Biochemist: The target is 8-oxo-dGTP diphosphatase from Bacteroidota: MIEVTCAIIVAEDGKVLVAQRSESMSHPLKMEFPGGKIESAETAEQCLIREIKEELDVDIQILSELNSNQHAYPGFSVNLIPFVCRITGGEIVLKEHAAYAWLDNSELPDLDWVAADVPVVMNYLNHIDTL

The starting nanobody, numbered sequentially along its chain, is: QVQLQESGGGLVQPGGSLRLSCAASGFTSGLFASSWVRQAPGEGREWVSSILSINGRTYYADSVKGRFTIARDNVKNTLYLLMDSLKSDDTAVYYCAKGNGFDYGKIQVDYWGQGTQVTVSS

In silico complex, binder last:
Amino acid sequence: MIEVTCAIIVAEDGKVLVAQRSESMSHPLKMEFPGGKIESAETAEQCLIREIKEELDVDIQILSELNSNQHAYPGFSVNLIPFVCRITGGEIVLKEHAAYAWLDNSELPDLDWVAADVPVVMNYLNHIDTL
Amino acid sequence: QVQLQESGGGLVQPGGSLRLSCAASGFTSGLFASSWVRQAPGEGREWVSSILSINGRTYYADSVKGRFTIARDNVKNTLYLLMDSLKSDDTAVYYCAKGNGFDYGKIQVDYWGQGTQVTVSS
């Protein structure tokens, strides 16, 4: 089981940051919430802050943790741990991803998501509906 | 090396129509957002419309919604803006813009065209 974290980064107007994986990545050109694999000797939260700085060059504040999603691929499984975040500093610089967009919640279901992210998207949308 | 060249501007009467074109060359990979931005005399740049590669969806400023149509021809690598029901308020220089970041009305532009003048006047 590979432990992976991702950031659901929300702007003040409620738009959500989505990122497109580069052509050189696995799952090329698929959409994802950015994040990465948790390394030894770090928490999920520490990993996420590090990964977002490495990938997008911004500082984030974690606001809450949502339910994780376990997803099976051929030959391995992923436990994807999502956090709702906001940007606290910096401007987005794409260091690894091909592109980004700030989108309304209604636009999220129709994107070509990485398979492991699909339940996370739907869980997030259900979560904000109950607030 | 990378070039965006607009064409199709001109003088048109109120209620008239124009089609703007933006020919793109020198790109080695597709860009995420293709946009039109305009600048009226003495004013800042105003986002007009975008089309995104990820969903093919088109986005419009409220001021042009229902009158303007953005379209892309990936074979010719050309972006279009079809402008109908033109008003004097649409008078501006229209710029083609491309980039890899999109935030409704605030686009991260990596490349700008030189602009084409649209004048709506009787």

Structural biologist: Every structure and binding outcome here is a computed prediction, not a measurement.

Biochemist: Is the L31R mutant a better binder than the starting design?

Structural biologist: Yes, it is predicted to be better and becomes the baseline. Neither leucine nor arginine at this CDR1 position holds a steady contact, so the benefit may be indirect. Binder Asp103 gains a salt bridge to target Lys15, while binder Tyr104 trades its hydrogen bond with target Glu107 for one from its backbone to Lys15.

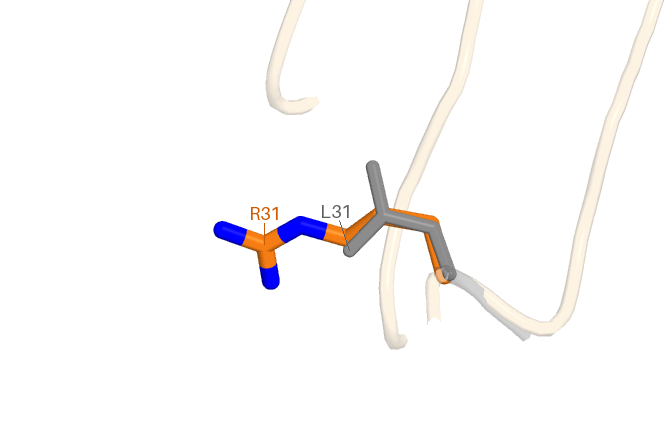
L31R, with the old side chain gray and the new orange; target residues, blue in close-ups, are too distant to appear. The close-ups each come from a single predicted structure, whose polar contacts are dashed; only those that persist from model to model count as bonds in the text.

Biochemist: What would you anticipate from R57D?

Structural biologist: A steep decline in predicted binding. Arg57 in CDR2 forms salt bridges with Glu107 and Asp110 on a target helix. Aspartate probably repels that acidic pair, and the mutant cannot be placed reliably.

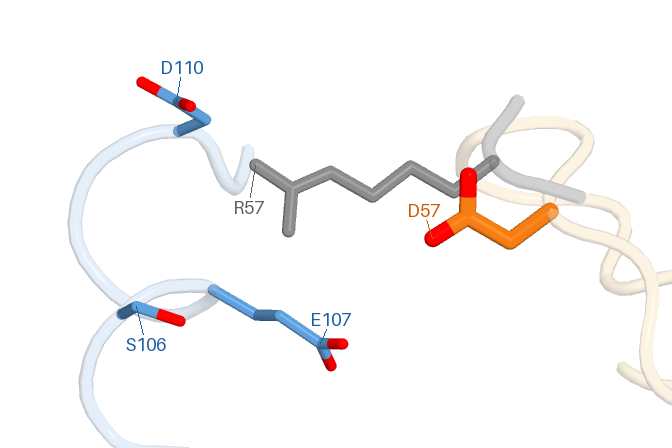
R57D beside target Ser106, Glu107 and Asp110.

Biochemist: I only have budget for improvements. Does Y59W+Y104E qualify?

Structural biologist: It doesn't; modelled binding drops sharply. In CDR2, Tyr59 rests against target Glu107 and hydrogen-bonds to it, whereas tryptophan finds no lasting partner. In CDR3, Glu104 pairs with target Lys15, but binder Asp103 loses that salt bridge. Binder Arg57 also switches from target Asp110 to Asp104. Either swap could be responsible.

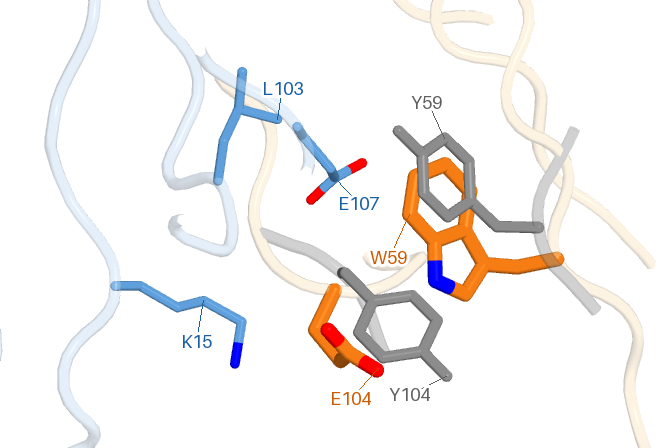
Y59W+Y104E with target Lys15, Leu103 and Glu107.

Biochemist: Compared with the baseline, does F32A improve binding?

Structural biologist: No, predicted binding is on a par, so Phe32 stays. This CDR1 ring lies against target Ala99, Tyr100 and Ala101, while alanine only grazes Ala99. Several polar contacts rearrange, and a new hydrogen bond from binder Asn100 to the backbone of target Ala98 may help offset the lost packing.

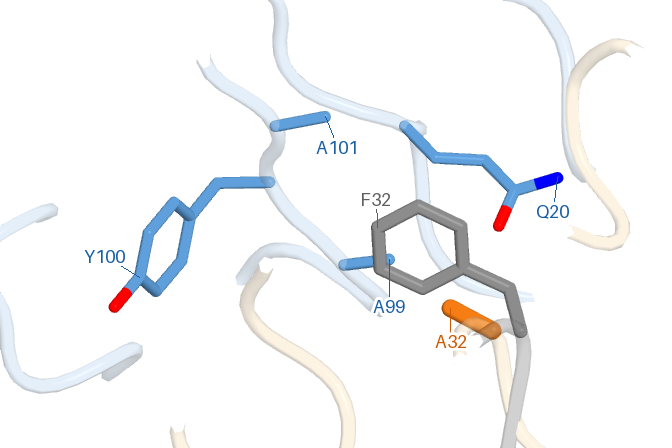
F32A with target Gln20, Ala99, Tyr100 and Ala101.

Biochemist: Pick the word for N100H+F102Y: stronger or weaker?

Structural biologist: Weaker, by a wide predicted margin. Both CDR3 positions keep their backbone hydrogen bonds to the target strand. However, histidine leans on target Leu94 and Tyr100 instead of Ala99, tyrosine loses the phenylalanine's contact with target Ala101, and binder Phe32 leaves the strand. Backbone pairing alone seems insufficient.

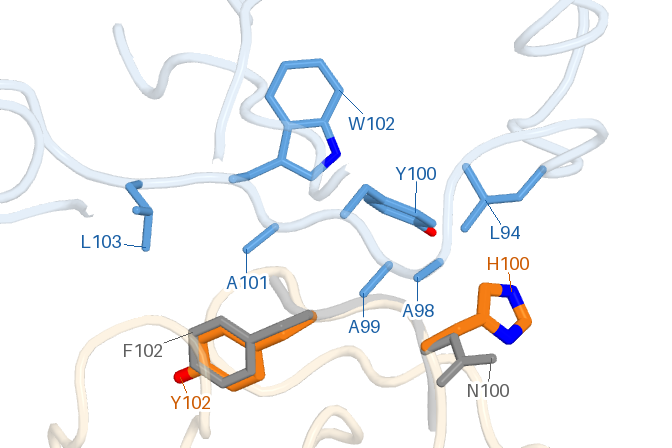
N100H+F102Y with target Leu94 and Ala98 through Leu103.

Biochemist: Is I54F+N55S a better binder than the baseline?

Structural biologist: No, it is predicted to be much poorer. In CDR2, Ile54 sits against the target's hydrophobic Met31 and Leu111, and Asn55 brushes target Glu107 and Leu111. Phenylalanine might crowd that spot, but the mutant gives no dependable structure, and the two swaps cannot be separated.

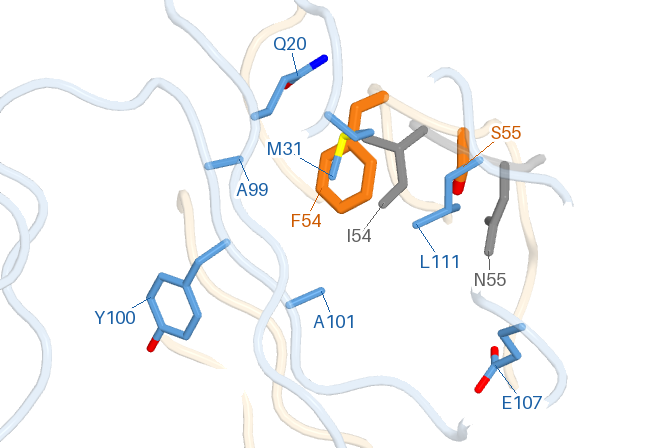
I54F+N55S with target residues including Met31, Glu107 and Leu111.

Biochemist: What do you expect from N55D+Y104P?

Structural biologist: A predicted improvement, and both swaps join L31R in the baseline. Binder Asp55 has no stable contact. Binder Pro104 nestles against target Lys15, replacing the tyrosine's backbone hydrogen bond. Binder Arg57 and Asn100 gain hydrogen bonds to the backbones of target Glu107 and Ala98, respectively, although binder Ile54 loses its packing. Proline may steady CDR3, but its contribution is not isolated.

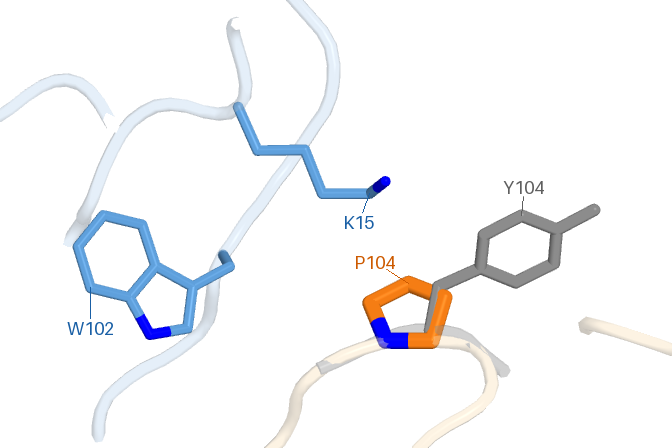
Y104P beside target Lys15 and Trp102.

Biochemist: Does N100W earn a place in my budget?

Structural biologist: It doesn't; computed binding falls a long way. Tryptophan keeps the backbone pairing with target Tyr100 but loses the asparagine's hydrogen bond to target Ala98 and its packing against Ala99. The bulky ring apparently cannot stand in for a small polar amide.

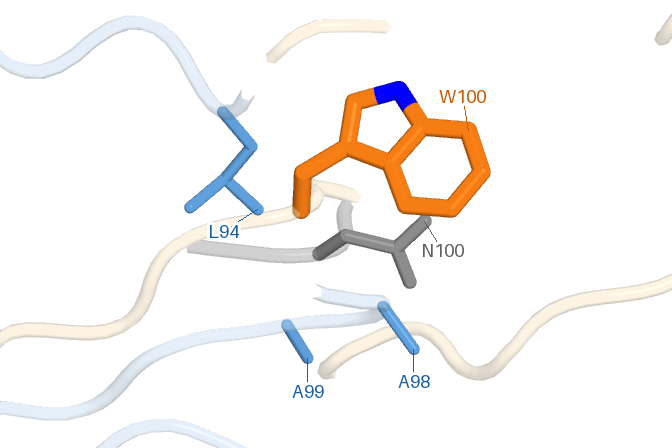
N100W with target Leu94, Ala98 and Ala99.

Biochemist: Against the baseline, does D103R+Q108I improve binding?

Structural biologist: Yes, predicted binding improves, and both CDR3 swaps are carried forward. Arg103 still lies against target Trp102 and adds a salt bridge to Asp13 in a target loop. Binder Ile108 gives up glutamine's hydrogen bond to target Tyr100 and only skims it. The new charge pair is a plausible cause, though the swaps arrive together.

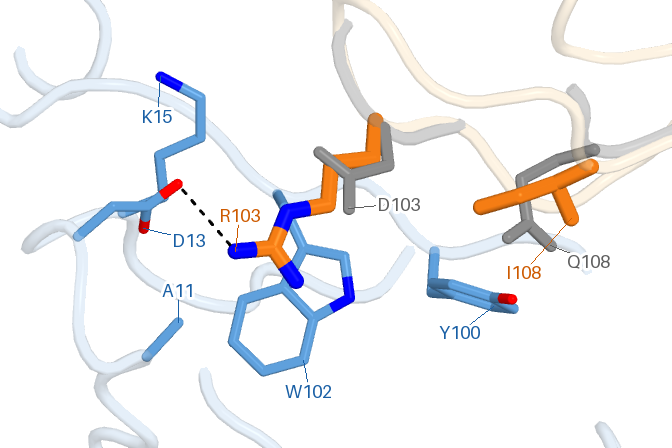
D103R+Q108I with target Ala11, Asp13, Lys15, Tyr100 and Trp102.

Biochemist: Stronger or weaker for N100V+R103V?

Structural biologist: Much weaker, in the prediction. Binder Val100 touches target Leu94 but loses the hydrogen bond to Ala98 and the packing against Ala98 and Ala99. Binder Val103 still meets target Trp102 but cannot pair with Asp13. Either polar loss could matter.

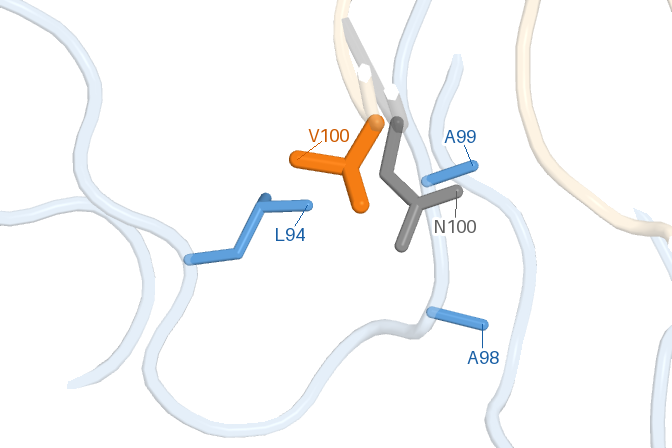
N100V with target Leu94, Ala98 and Ala99.

Biochemist: Is N100L+I108L the better binder?

Structural biologist: No, it is modelled as far poorer. Binder position 108 only grazes target Tyr100 either way. Binder Leu100, like valine, contacts target Leu94 instead of Ala98 and Ala99. Leucine is near asparagine in size, which suggests that the amide's hydrogen bond matters beyond simple fit.

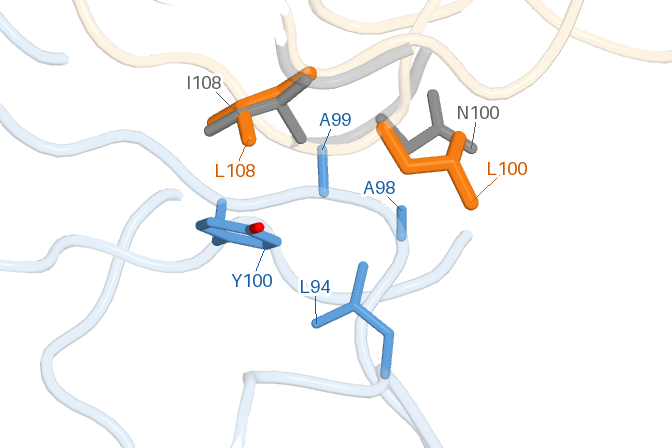
N100L+I108L with target Leu94, Ala98, Ala99 and Tyr100.

Biochemist: What outcome would you anticipate for F102I?

Structural biologist: A large predicted decline, with no trustworthy placement on the target. Binder Phe102 pairs its backbone with target Tyr100 and Trp102 and lies against Ala101. Isoleucine is also hydrophobic, so the flat ring's shape may be what counts.

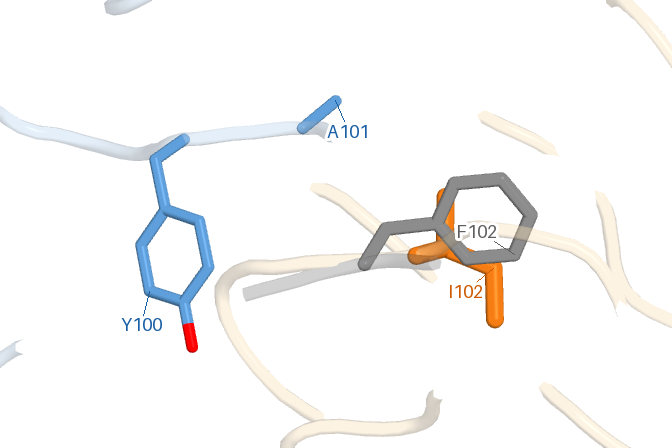
F102I overlaid on the earlier design's pose, with target Tyr100 and Ala101.

Biochemist: Does F32R qualify for my budget?

Structural biologist: It doesn't; expected binding drops steeply. Binder Phe32 now contacts target Gln20, Ala99 and Ala101, and arginine holds none of them. Binder Asn100 also loses its grip on target Ala98 and Ala99. Since alanine is tolerated in an earlier baseline, the trouble is probably a long, charged side chain on a largely nonpolar patch.

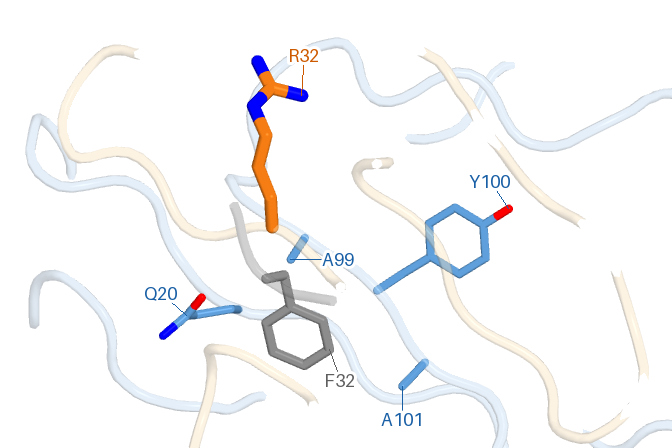
F32R with target Gln20, Ala99, Tyr100 and Ala101.

Biochemist: Does G101Y improve on the baseline?

Structural biologist: No, predicted binding declines greatly, and no reliable arrangement emerges. Binder Gly101 hardly meets target Tyr100, but it sits between the two CDR3 residues that pair with the strand. Tyrosine may lack room there or disfavor a backbone shape that glycine allows.

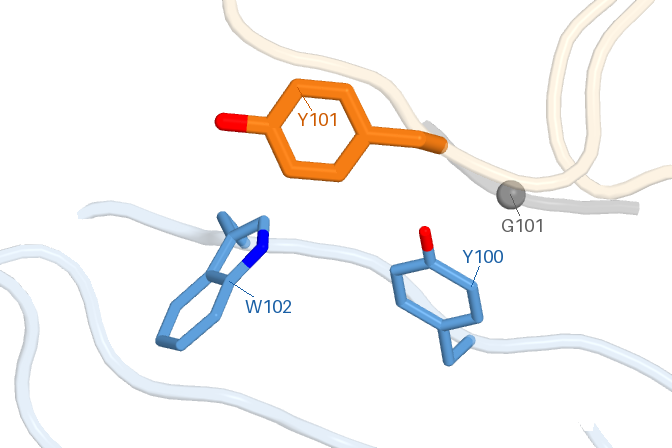
G101Y with target Tyr100 and Trp102.

Biochemist: Which word fits Y59N+R103M, stronger or weaker?

Structural biologist: Far weaker, as computed, with the complex left uncertain. Asparagine is probably too short to replace binder Tyr59 against target Glu107, and neutral methionine cannot reproduce binder Arg103's salt bridge to target Asp13. Each swap's share is unknown.

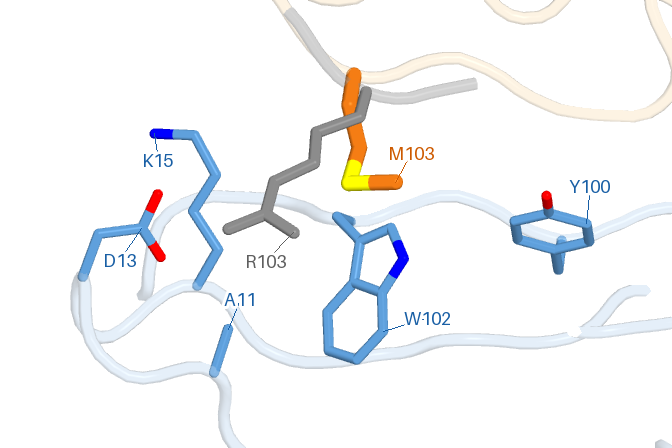
R103M overlaid on the earlier design's pose, with target residues including Asp13 and Trp102.

Biochemist: Is the F102G mutant a better binder?

Structural biologist: No, it is predicted to be much poorer and has no convincing docked position. Glycine removes the side chain that meets target Ala101, and its flexibility may loosen the backbone pairing. As with isoleucine, the ring appears hard to replace.

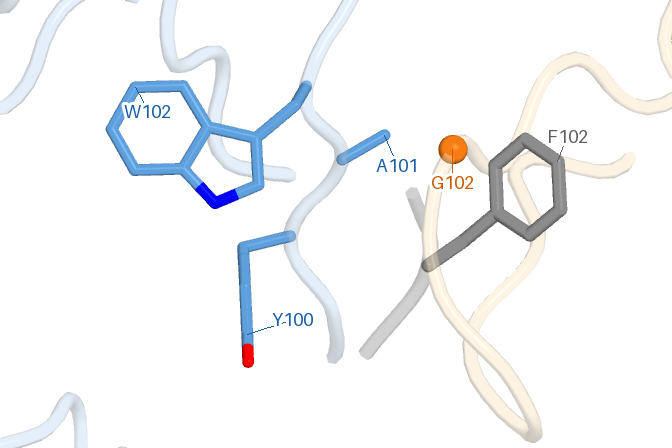
F102G with target Tyr100, Ala101 and Trp102.

Biochemist: What would you expect of F102I+R103K?

Structural biologist: A severe decline in modelled binding, again without a dependable structure. Lysine keeps the positive charge that suits target Asp13, but F102I is already damaging alone, so this says little about lysine itself.

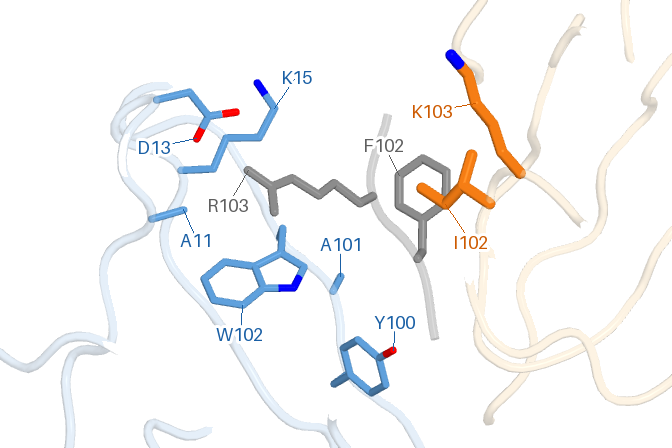
F102I+R103K overlaid on the earlier design's pose, with target residues including Asp13, Ala101 and Trp102.

Biochemist: Which design comes out best overall?

Structural biologist: L31R+N55D+D103R+Y104P+Q108I, which is predicted to bind far better than the start and has a confidently modelled interface. Its sequence is: QVQLQESGGGLVQPGGSLRLSCAASGFTSGRFASSWVRQAPGEGREWVSSILSIDGRTYYADSVKGRFTIARDNVKNTLYLLMDSLKSDDTAVYYCAKGNGFRPGKIIVDYWGQGTQVTVSS

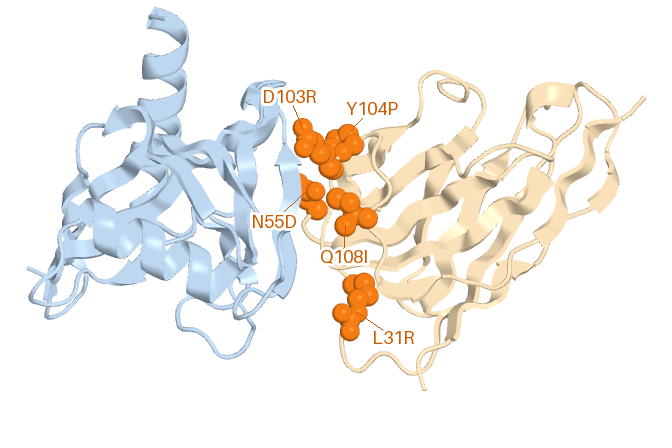
The final complex, with the target pale blue, the binder pale orange and side chains that differ from the start as orange spheres.

Biochemist: What does this target want from a binder?

Structural biologist: The predictions favor a CDR3 that pairs its backbone with the target strand at Tyr100 and Trp102. On the binder, that goes with Asn100's small amide, a glycine at 101 and Phe102's flat ring. Binder Arg103 near target Asp13 and binder Pro104 against target Lys15 are also favored, though each comes with a second swap.

In CDR2, they favor Arg57's positive charge and Tyr59's hydrogen-bonding ring facing target Glu107. In CDR1, position 32 suits a nonpolar residue, and Arg31 helps without a steady contact.

They argue against an acid at binder position 57, arginine at 32, bulky or hydrophobic replacements at 100, a large side chain at 101 and loss of the ring at 102.